The target is a phasin domain-containing protein from Methylobacterium.

Target sequence: MTNPLDKAAFDTLRETGHGGIGAMLKAVGTFSRTAQTMGIESVDYAKQSMIYANETMKALAKAQTPQAAVEIQTTYLKGSYERLMAQAKLMADLYQGLAKDLTKPVEGRVRGGLPAAV

Starting binder sequence: SLREALERFRRAYAEVRRSAPPGVHERIDRYAISAVGRILAYSDLPPEEARAAFQRALAWVRAHGGLDPERFIDRLEEILDQ

Predicted starting complex, target first:
Amino acid sequence: MTNPLDKAAFDTLRETGHGGIGAMLKAVGTFSRTAQTMGIESVDYAKQSMIYANETMKALAKAQTPQAAVEIQTTYLKGSYERLMAQAKLMADLYQGLAKDLTKPVEGRVRGGLPAAV
Amino acid sequence: SLREALERFRRAYAEVRRSAPPGVHERIDRYAISAVGRILAYSDLPPEEARAAFQRALAWVRAHGGLDPERFIDRLEEILDQ
């Protein structure tokens, strides 16, 4: 370890190890934040879905014809589908962001020599 | 008319069902059956007649390949055209 070349090799390995640990901690932090965001959005989606269902039932209580009932229930069916698709896209985008972070090189310091990533 | 209302609902159901991923098909189909029942409740049919027609169409669909709202509506319309 007293050889200058051995010290440089050791320092590189140490930085690679710290970079690897740093990437793992960043990945855990990103996953935790993403999971929290997904949880908050899921609760909000459930709340808004209950509100939408309740408003639909209020409108049905006022309906007096089959035609009115069709309009109300068609609107709810189409609206619920659109809301579901938007929610699914949001969850997919959150998951895709996480996967992108997890596939980032840990640190480029040792890949082909020195890291270039920031 | 009731037939016109049922046909408008069928078109809306088919449009949504066609676009929906398979994972939600059963939920959409169960909603559609319930929605037809609610549409019948607003018709001029006597409540017992509406209920009987609904139950007959539902039993038929379950016996003949399971829950299919379009076949359910077809059978319901046949029963109501008596």

Every structure and binding effect here is predicted by computation, and none has been measured.

The first variant gives the binder lysine in place of Ile28, arginine in place of Ala35 and serine in place of Tyr42. On the target, Ile28 grazes Leu77, Ala35 meets Gln73, and Tyr42 covers Leu60, Ala69 and the turn from Ala63 to Pro66. Predicted binding is far weaker, and no reliable docking emerges. Losing the broad ring could be responsible, as could crowding in two long, charged side chains.

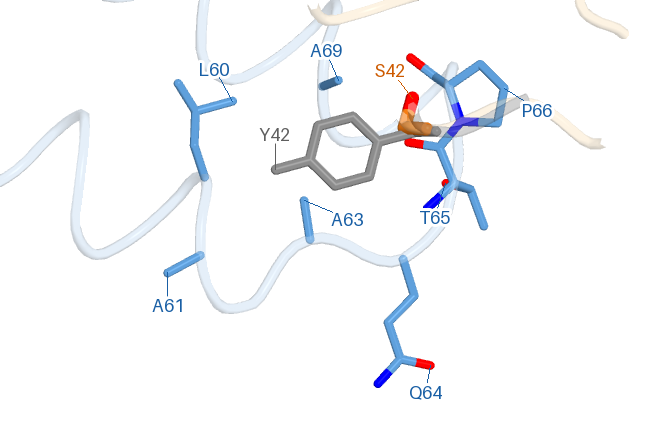
Serine in place of the binder's Tyr42, overlaid on the earlier pose near target Leu60 and Pro66, with the old side chain gray, the new one orange and target residues blue. In every panel, a dashed line is a polar contact in that particular model; the text counts only contacts that most of the models share.

Next we have glutamate in place of Val16 and leucine in place of Ile39. Val16 rests against the target's Leu77, Lys78 and Tyr81, and Ile39 against its Pro66 and Val70. Predicted affinity is about the same, so the starting design remains the incumbent, our best so far. The binder sits differently, however: Glu16 makes hydrogen bonds and a salt bridge, the latter with target Arg83, while Leu39 meets target Ala88. We therefore learn little about either replacement at the original site.

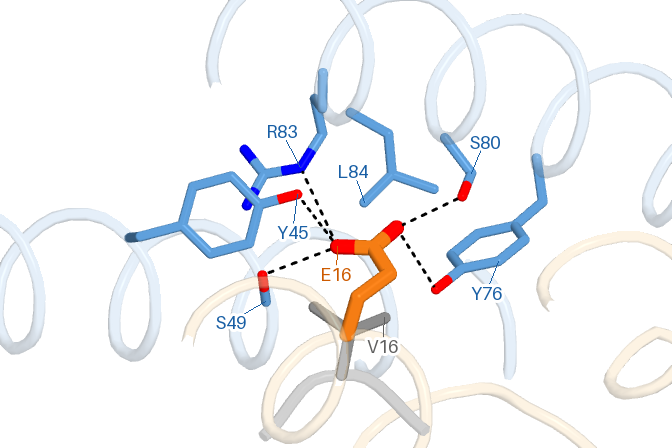
Glutamate in place of Val16 near target Tyr45, Tyr76 and Arg83, with the old binder overlaid on the new pose.

Now consider glutamine in place of Arg38, which lies against the target's Gln73 and hydrogen bonds to it. This is predicted to diminish binding sharply. The binder has no dependable placement, and since glutamine can also make hydrogen bonds, the contacts do not explain the loss.

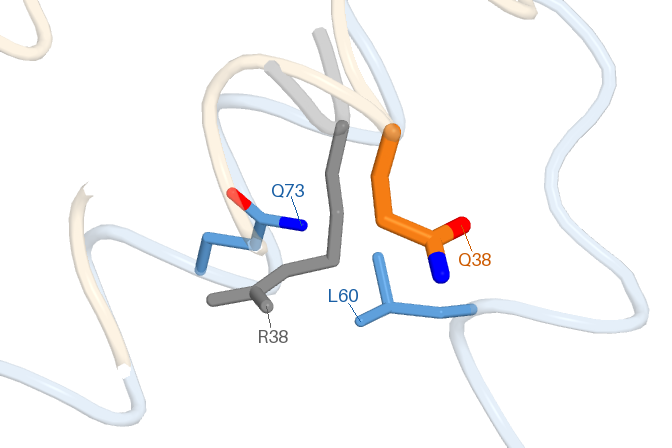
Glutamine in place of Arg38, beside target Leu60 and Gln73.

Another variant combines methionine in place of Val16, phenylalanine in place of Ile39 and asparagine in place of Ser43. Val16 nestles by the target's Leu77 and Tyr81, Ile39 touches its Pro66 and Val70, and Ser43 just reaches that proline. The result is a much poorer predicted binder, with no clear bound arrangement. All three side chains grow, so crowding is a plausible cause.

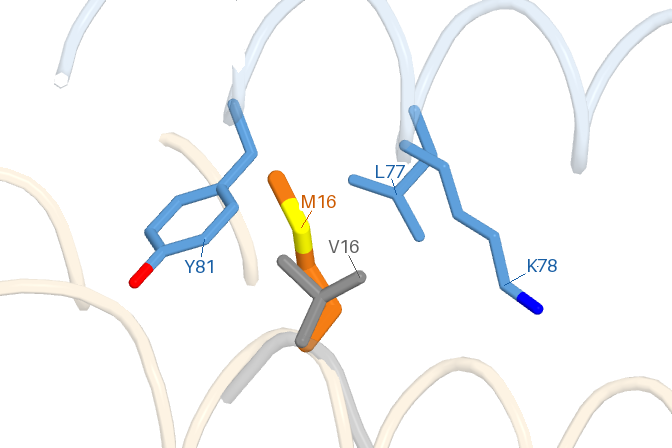
Methionine in place of Val16, overlaid on the earlier pose near target Leu77, Lys78 and Tyr81.

Take leucine in place of Phe9, leucine in place of Tyr42 and valine in place of Glu49. Phe9 touches target Val70, Tyr42 covers the target's turn, and Glu49 has no lasting partner. Predicted binding is essentially unchanged, and the incumbent stays. The binder again docks differently, with Leu9 on target Phe31, Leu42 on target Ala23 and Met24, and Val49 unengaged. The new nonpolar contacts may make up for the old ones.

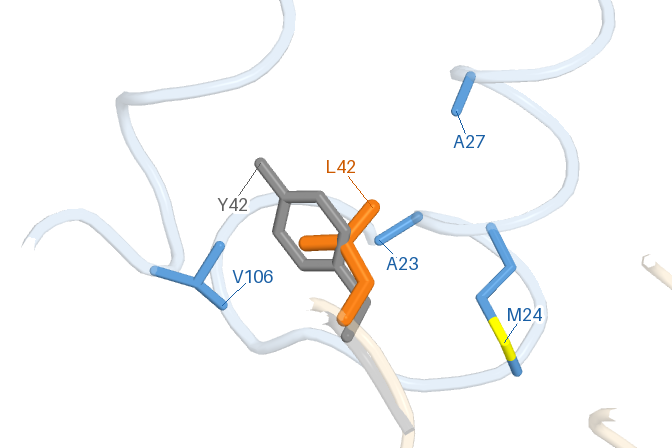
Leucine in place of Tyr42 near target Ala23 and Met24, with the old binder overlaid on the new pose.

What about aspartate in place of Tyr42? Besides covering the turn, the tyrosine hydrogen bonds to the backbone of target Leu60. Predicted affinity is far lower, and the binder cannot be placed with any certainty. A short, charged side chain probably covers this largely nonpolar patch poorly.

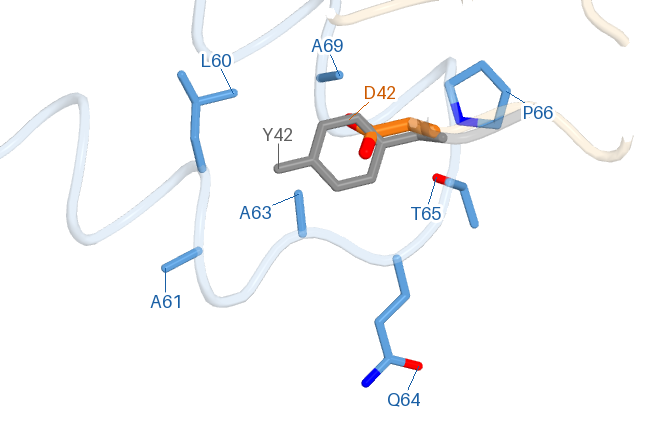
Aspartate in place of Tyr42, overlaid on the earlier pose near target Leu60, Ala63 and Pro66.

We move to methionine in place of Leu2, aspartate in place of Ala5 and lysine in place of Tyr31. Leu2 brushes target Pro66 and Ala5 rests on it, while Tyr31 lies against target Tyr76 and Leu77 and hydrogen bonds to the backbone of Gln73. The combination is predicted to be very harmful, and no convincing complex forms. Putting charges into two nonpolar contacts is a likely cause, though their effects cannot be separated.

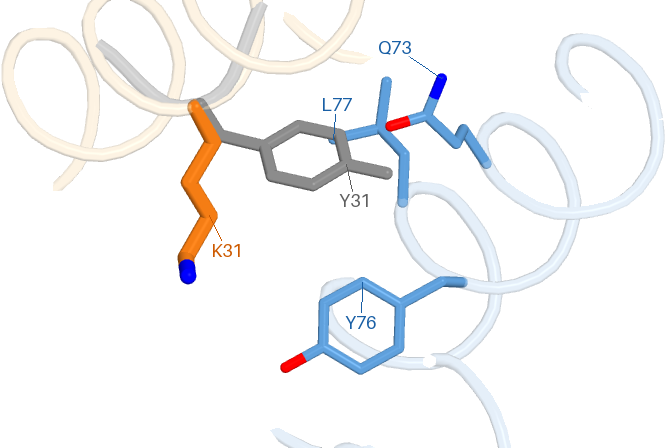
Lysine in place of Tyr31, overlaid on the earlier pose near target Gln73, Tyr76 and Leu77.

Then comes leucine in place of Ala12, which faces target Thr74 from the binder's first helix. Predicted binding is much weaker, with the docking left unresolved. The helices may approach so closely here that a methyl group fits and a larger side chain does not.

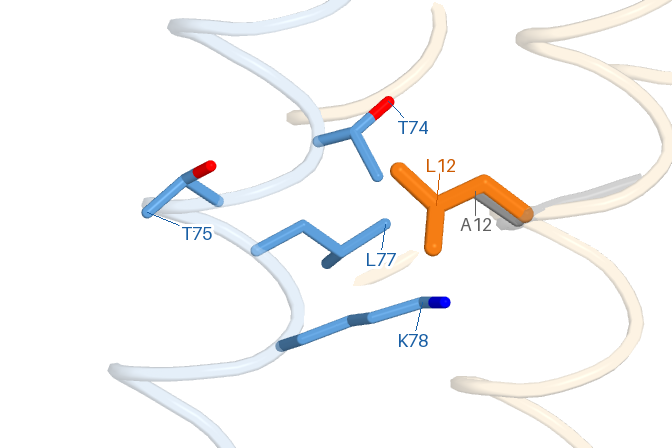
Leucine in place of Ala12, overlaid on the earlier pose near target Thr74, Leu77 and Lys78.

Here is leucine in place of Ile39 on its own, at the contact with target Pro66 and Val70. This is predicted to boost binding, and the variant becomes the incumbent. Leu39 touches target Ala69 and Val70, and the binder's Ala5 also reaches Val70. The binder's Tyr42 moves its hydrogen bond from the backbone of target Leu60 to that of Ala63, while its Arg38 loses the bond to target Gln73. Shifting the side chain's branch point may let the helices settle together more comfortably.

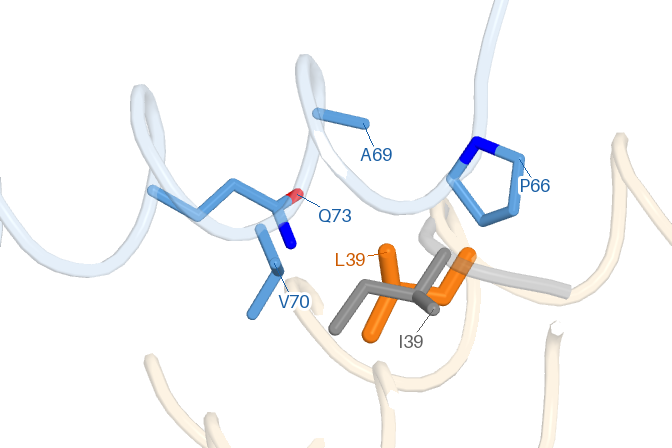
Leucine in place of Ile39, among target Pro66, Ala69 and Val70.

On that background we get tyrosine in place of Ser19, which touches target Tyr81 and hydrogen bonds to it through the binder's backbone. Predicted affinity is much lower, and no trustworthy pose remains. The end of the first helix may lack room for a large ring.

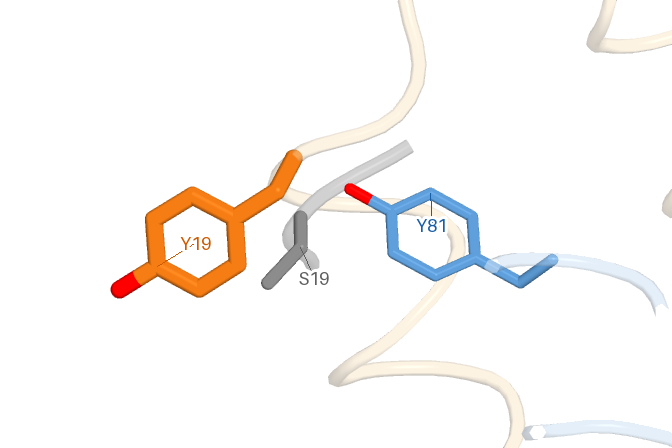
Tyrosine in place of Ser19, beside target Tyr81.

The next variant has leucine in place of Arg27, aspartate in place of Arg38 and isoleucine in place of Leu39, restoring the original there. On the target, Arg27 only skims Leu84, Arg38 skims Met57, Leu60 and Gln73, and Leu39 sits against Ala69 and Val70. Predicted binding is far stronger, and all three replacements pass into the new incumbent.

Leu27 lies on target Met24 and Ala27, and Ile39 returns to target Pro66 and Val70. Asp38 fits against the target's Gly17 and Leu60, hydrogen bonding to its Gln73 and to both the backbone and side chain of its His18. The binder's Tyr31 adds target Gly20 and Met24. The gain probably comes from engaging this early stretch of the target, although no single replacement can take the credit.

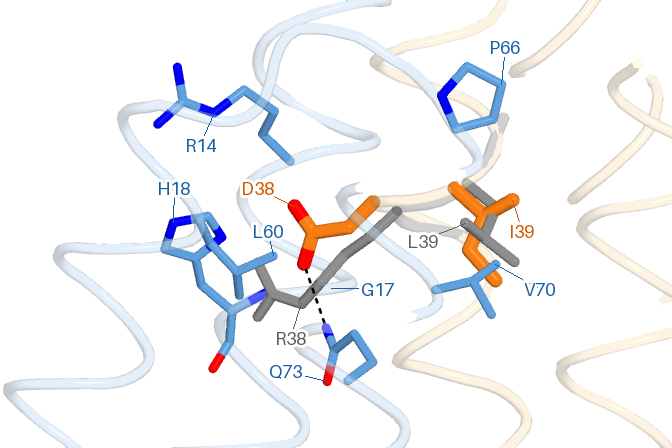
Aspartate in place of Arg38 and isoleucine in place of Leu39 near target His18, Val70 and Gln73, with the old binder overlaid on the new pose.

Now we have arginine in place of Ala20, histidine in place of Asp38 and methionine in place of Glu48. Ala20 touches target Tyr81, Asp38 bonds to target His18 and Gln73, and Glu48 lies against target Leu5 and Ala9. This is a far poorer predicted binder, without a well-defined docking. Disrupting the aspartate's hydrogen bonds is one plausible reason, and the bulk of Arg20 is another.

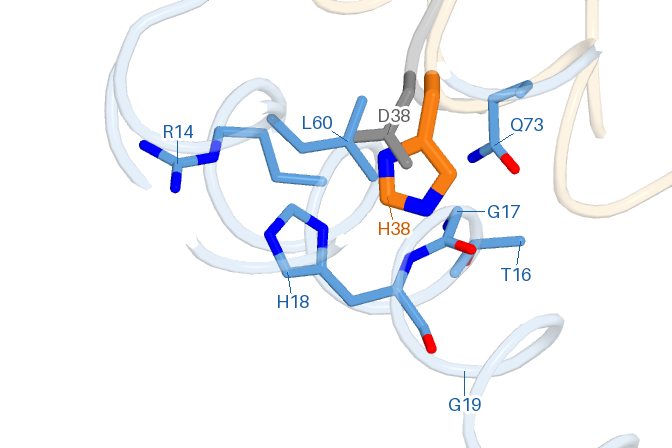
Histidine in place of Asp38, overlaid on the earlier pose near target Arg14, His18 and Gln73.

Consider isoleucine in place of Tyr42. In the incumbent, the tyrosine touches the target's Phe10, Arg14 and turn, with hydrogen bonds to Arg14 and the Leu60 backbone. The replacement is predicted to diminish binding greatly. Ile42 reaches only target Ala63, Thr65 and Ala69. Losing contact with Phe10 and Arg14 here seems to outweigh a new salt bridge between the binder's Asp38 and that arginine.

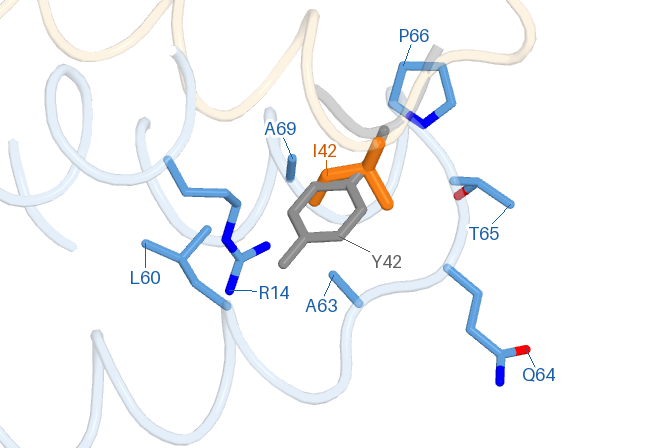
Isoleucine in place of Tyr42, near target Arg14, Ala63, Thr65 and Ala69.

Another variant pairs leucine in place of Tyr42 with arginine in place of Glu48. Tyr42 spans the target's Phe10, Arg14 and turn, and Glu48 touches its Leu5 and Ala9. Predicted affinity is higher, making this the incumbent.

Leu42 keeps those side-by-side contacts without the hydrogen bonds and adds target Pro66. Arg48 keeps its neighbours and forms a salt bridge with target Asp6, while the binder's Asp38 pairs with target Arg14. The binder's Ile39 and Leu40 lose target Pro66 and Leu13, respectively. Leucine may span this site better than isoleucine, but the gain could equally come from Arg48.

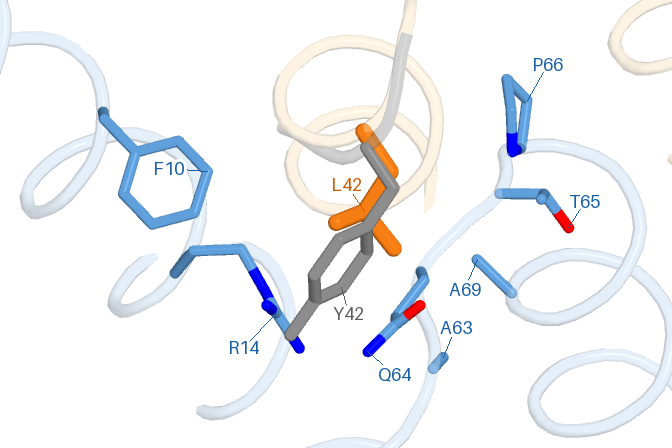
Leucine in place of Tyr42, among target Phe10, Arg14, Ala63 and Pro66.

We turn to isoleucine in place of Ser19, leucine in place of Gly37 and tryptophan in place of Ala41. On the target, Ser19 meets Tyr81, Gly37 lightly touches Leu13 and Gly17, and Ala41 tucks against Phe10, Leu13 and Arg14. Together these are predicted to be strongly harmful. Ile19 preserves the serine's contacts, but neither Leu37 nor Trp41 holds onto the target, and the binder's Ser34 loses target Thr16 and Gly17. The added bulk probably pushes that target helix away.

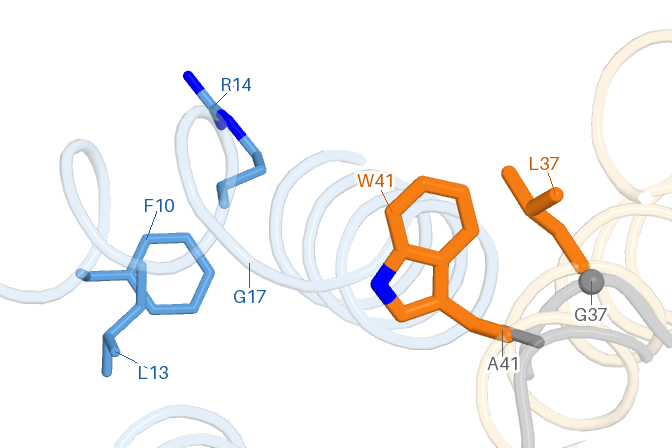
Tryptophan in place of Ala41 and leucine in place of Gly37, near target Phe10, Leu13, Arg14 and Gly17.

Now take phenylalanine in place of Asp38 and glutamate in place of Ala41. Asp38 links the target's Arg14, His18 and Gln73, and Ala41 sits against its Phe10, Leu13 and Arg14. Predicted binding is far weaker. The pose shifts: Phe38 finds a nonpolar patch including target Ile21, Met24 and Leu60, Glu41 meets target Gly20, and the binder's Leu27 trades target Met24 and Ala27 for Phe31. These contacts apparently cannot replace the polar network and the alanine's close fit.

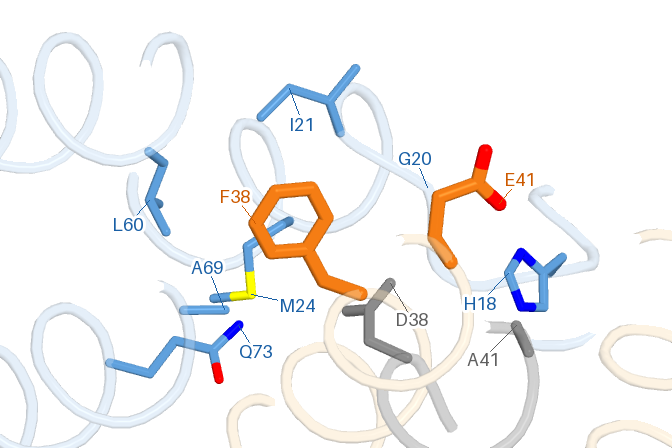
Phenylalanine in place of Asp38 and glutamate in place of Ala41, near target Gly20, Ile21, Met24 and Leu60.

The best design overall differs from the start by Leu27, Asp38, Leu42 and Arg48, and its predicted binding is far stronger, with a confidently modelled interface.

Its sequence is: SLREALERFRRAYAEVRRSAPPGVHELIDRYAISAVGDILALSDLPPREARAAFQRALAWVRAHGGLDPERFIDRLEEILDQ

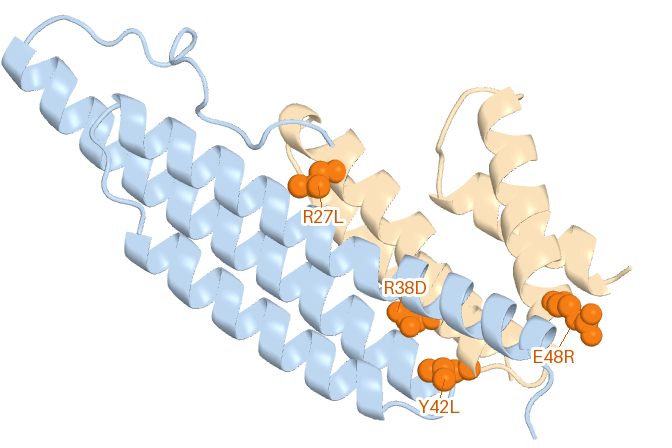
The whole final complex, with the target pale blue, the binder pale orange and the side chains that differ from the start as orange spheres.

So what does this target want? The predictions favor a binder that holds both the target's helix from Pro66 to Met85 and its early stretch from Leu5 to Ala27. The binder's first helix offers nonpolar Ala5, Phe9, Ala12 and Val16, with Glu15 pairing with target Lys78. Its second helix bridges the two regions through hydrophobic Leu27 and Ile39, aromatic Tyr31, a short, acidic Asp38 for target Arg14, His18 and Gln73, and Leu42 between target Phe10 and the turn. Its third helix sets Pro47, Arg51 and Phe54 against the early stretch, with positive Arg48 opposite target Asp6.

The predictions disfavor leucine at binder position 12, tyrosine at 19, glutamine at 38, and aspartate or isoleucine at 42. Less certainly, since those replacements come in groups, they argue against bulk at 37 and 41, rings at 38 and charges at 5 and 31. They favor keeping side chains small where helices meet closely, and placing charges where the target offers a partner.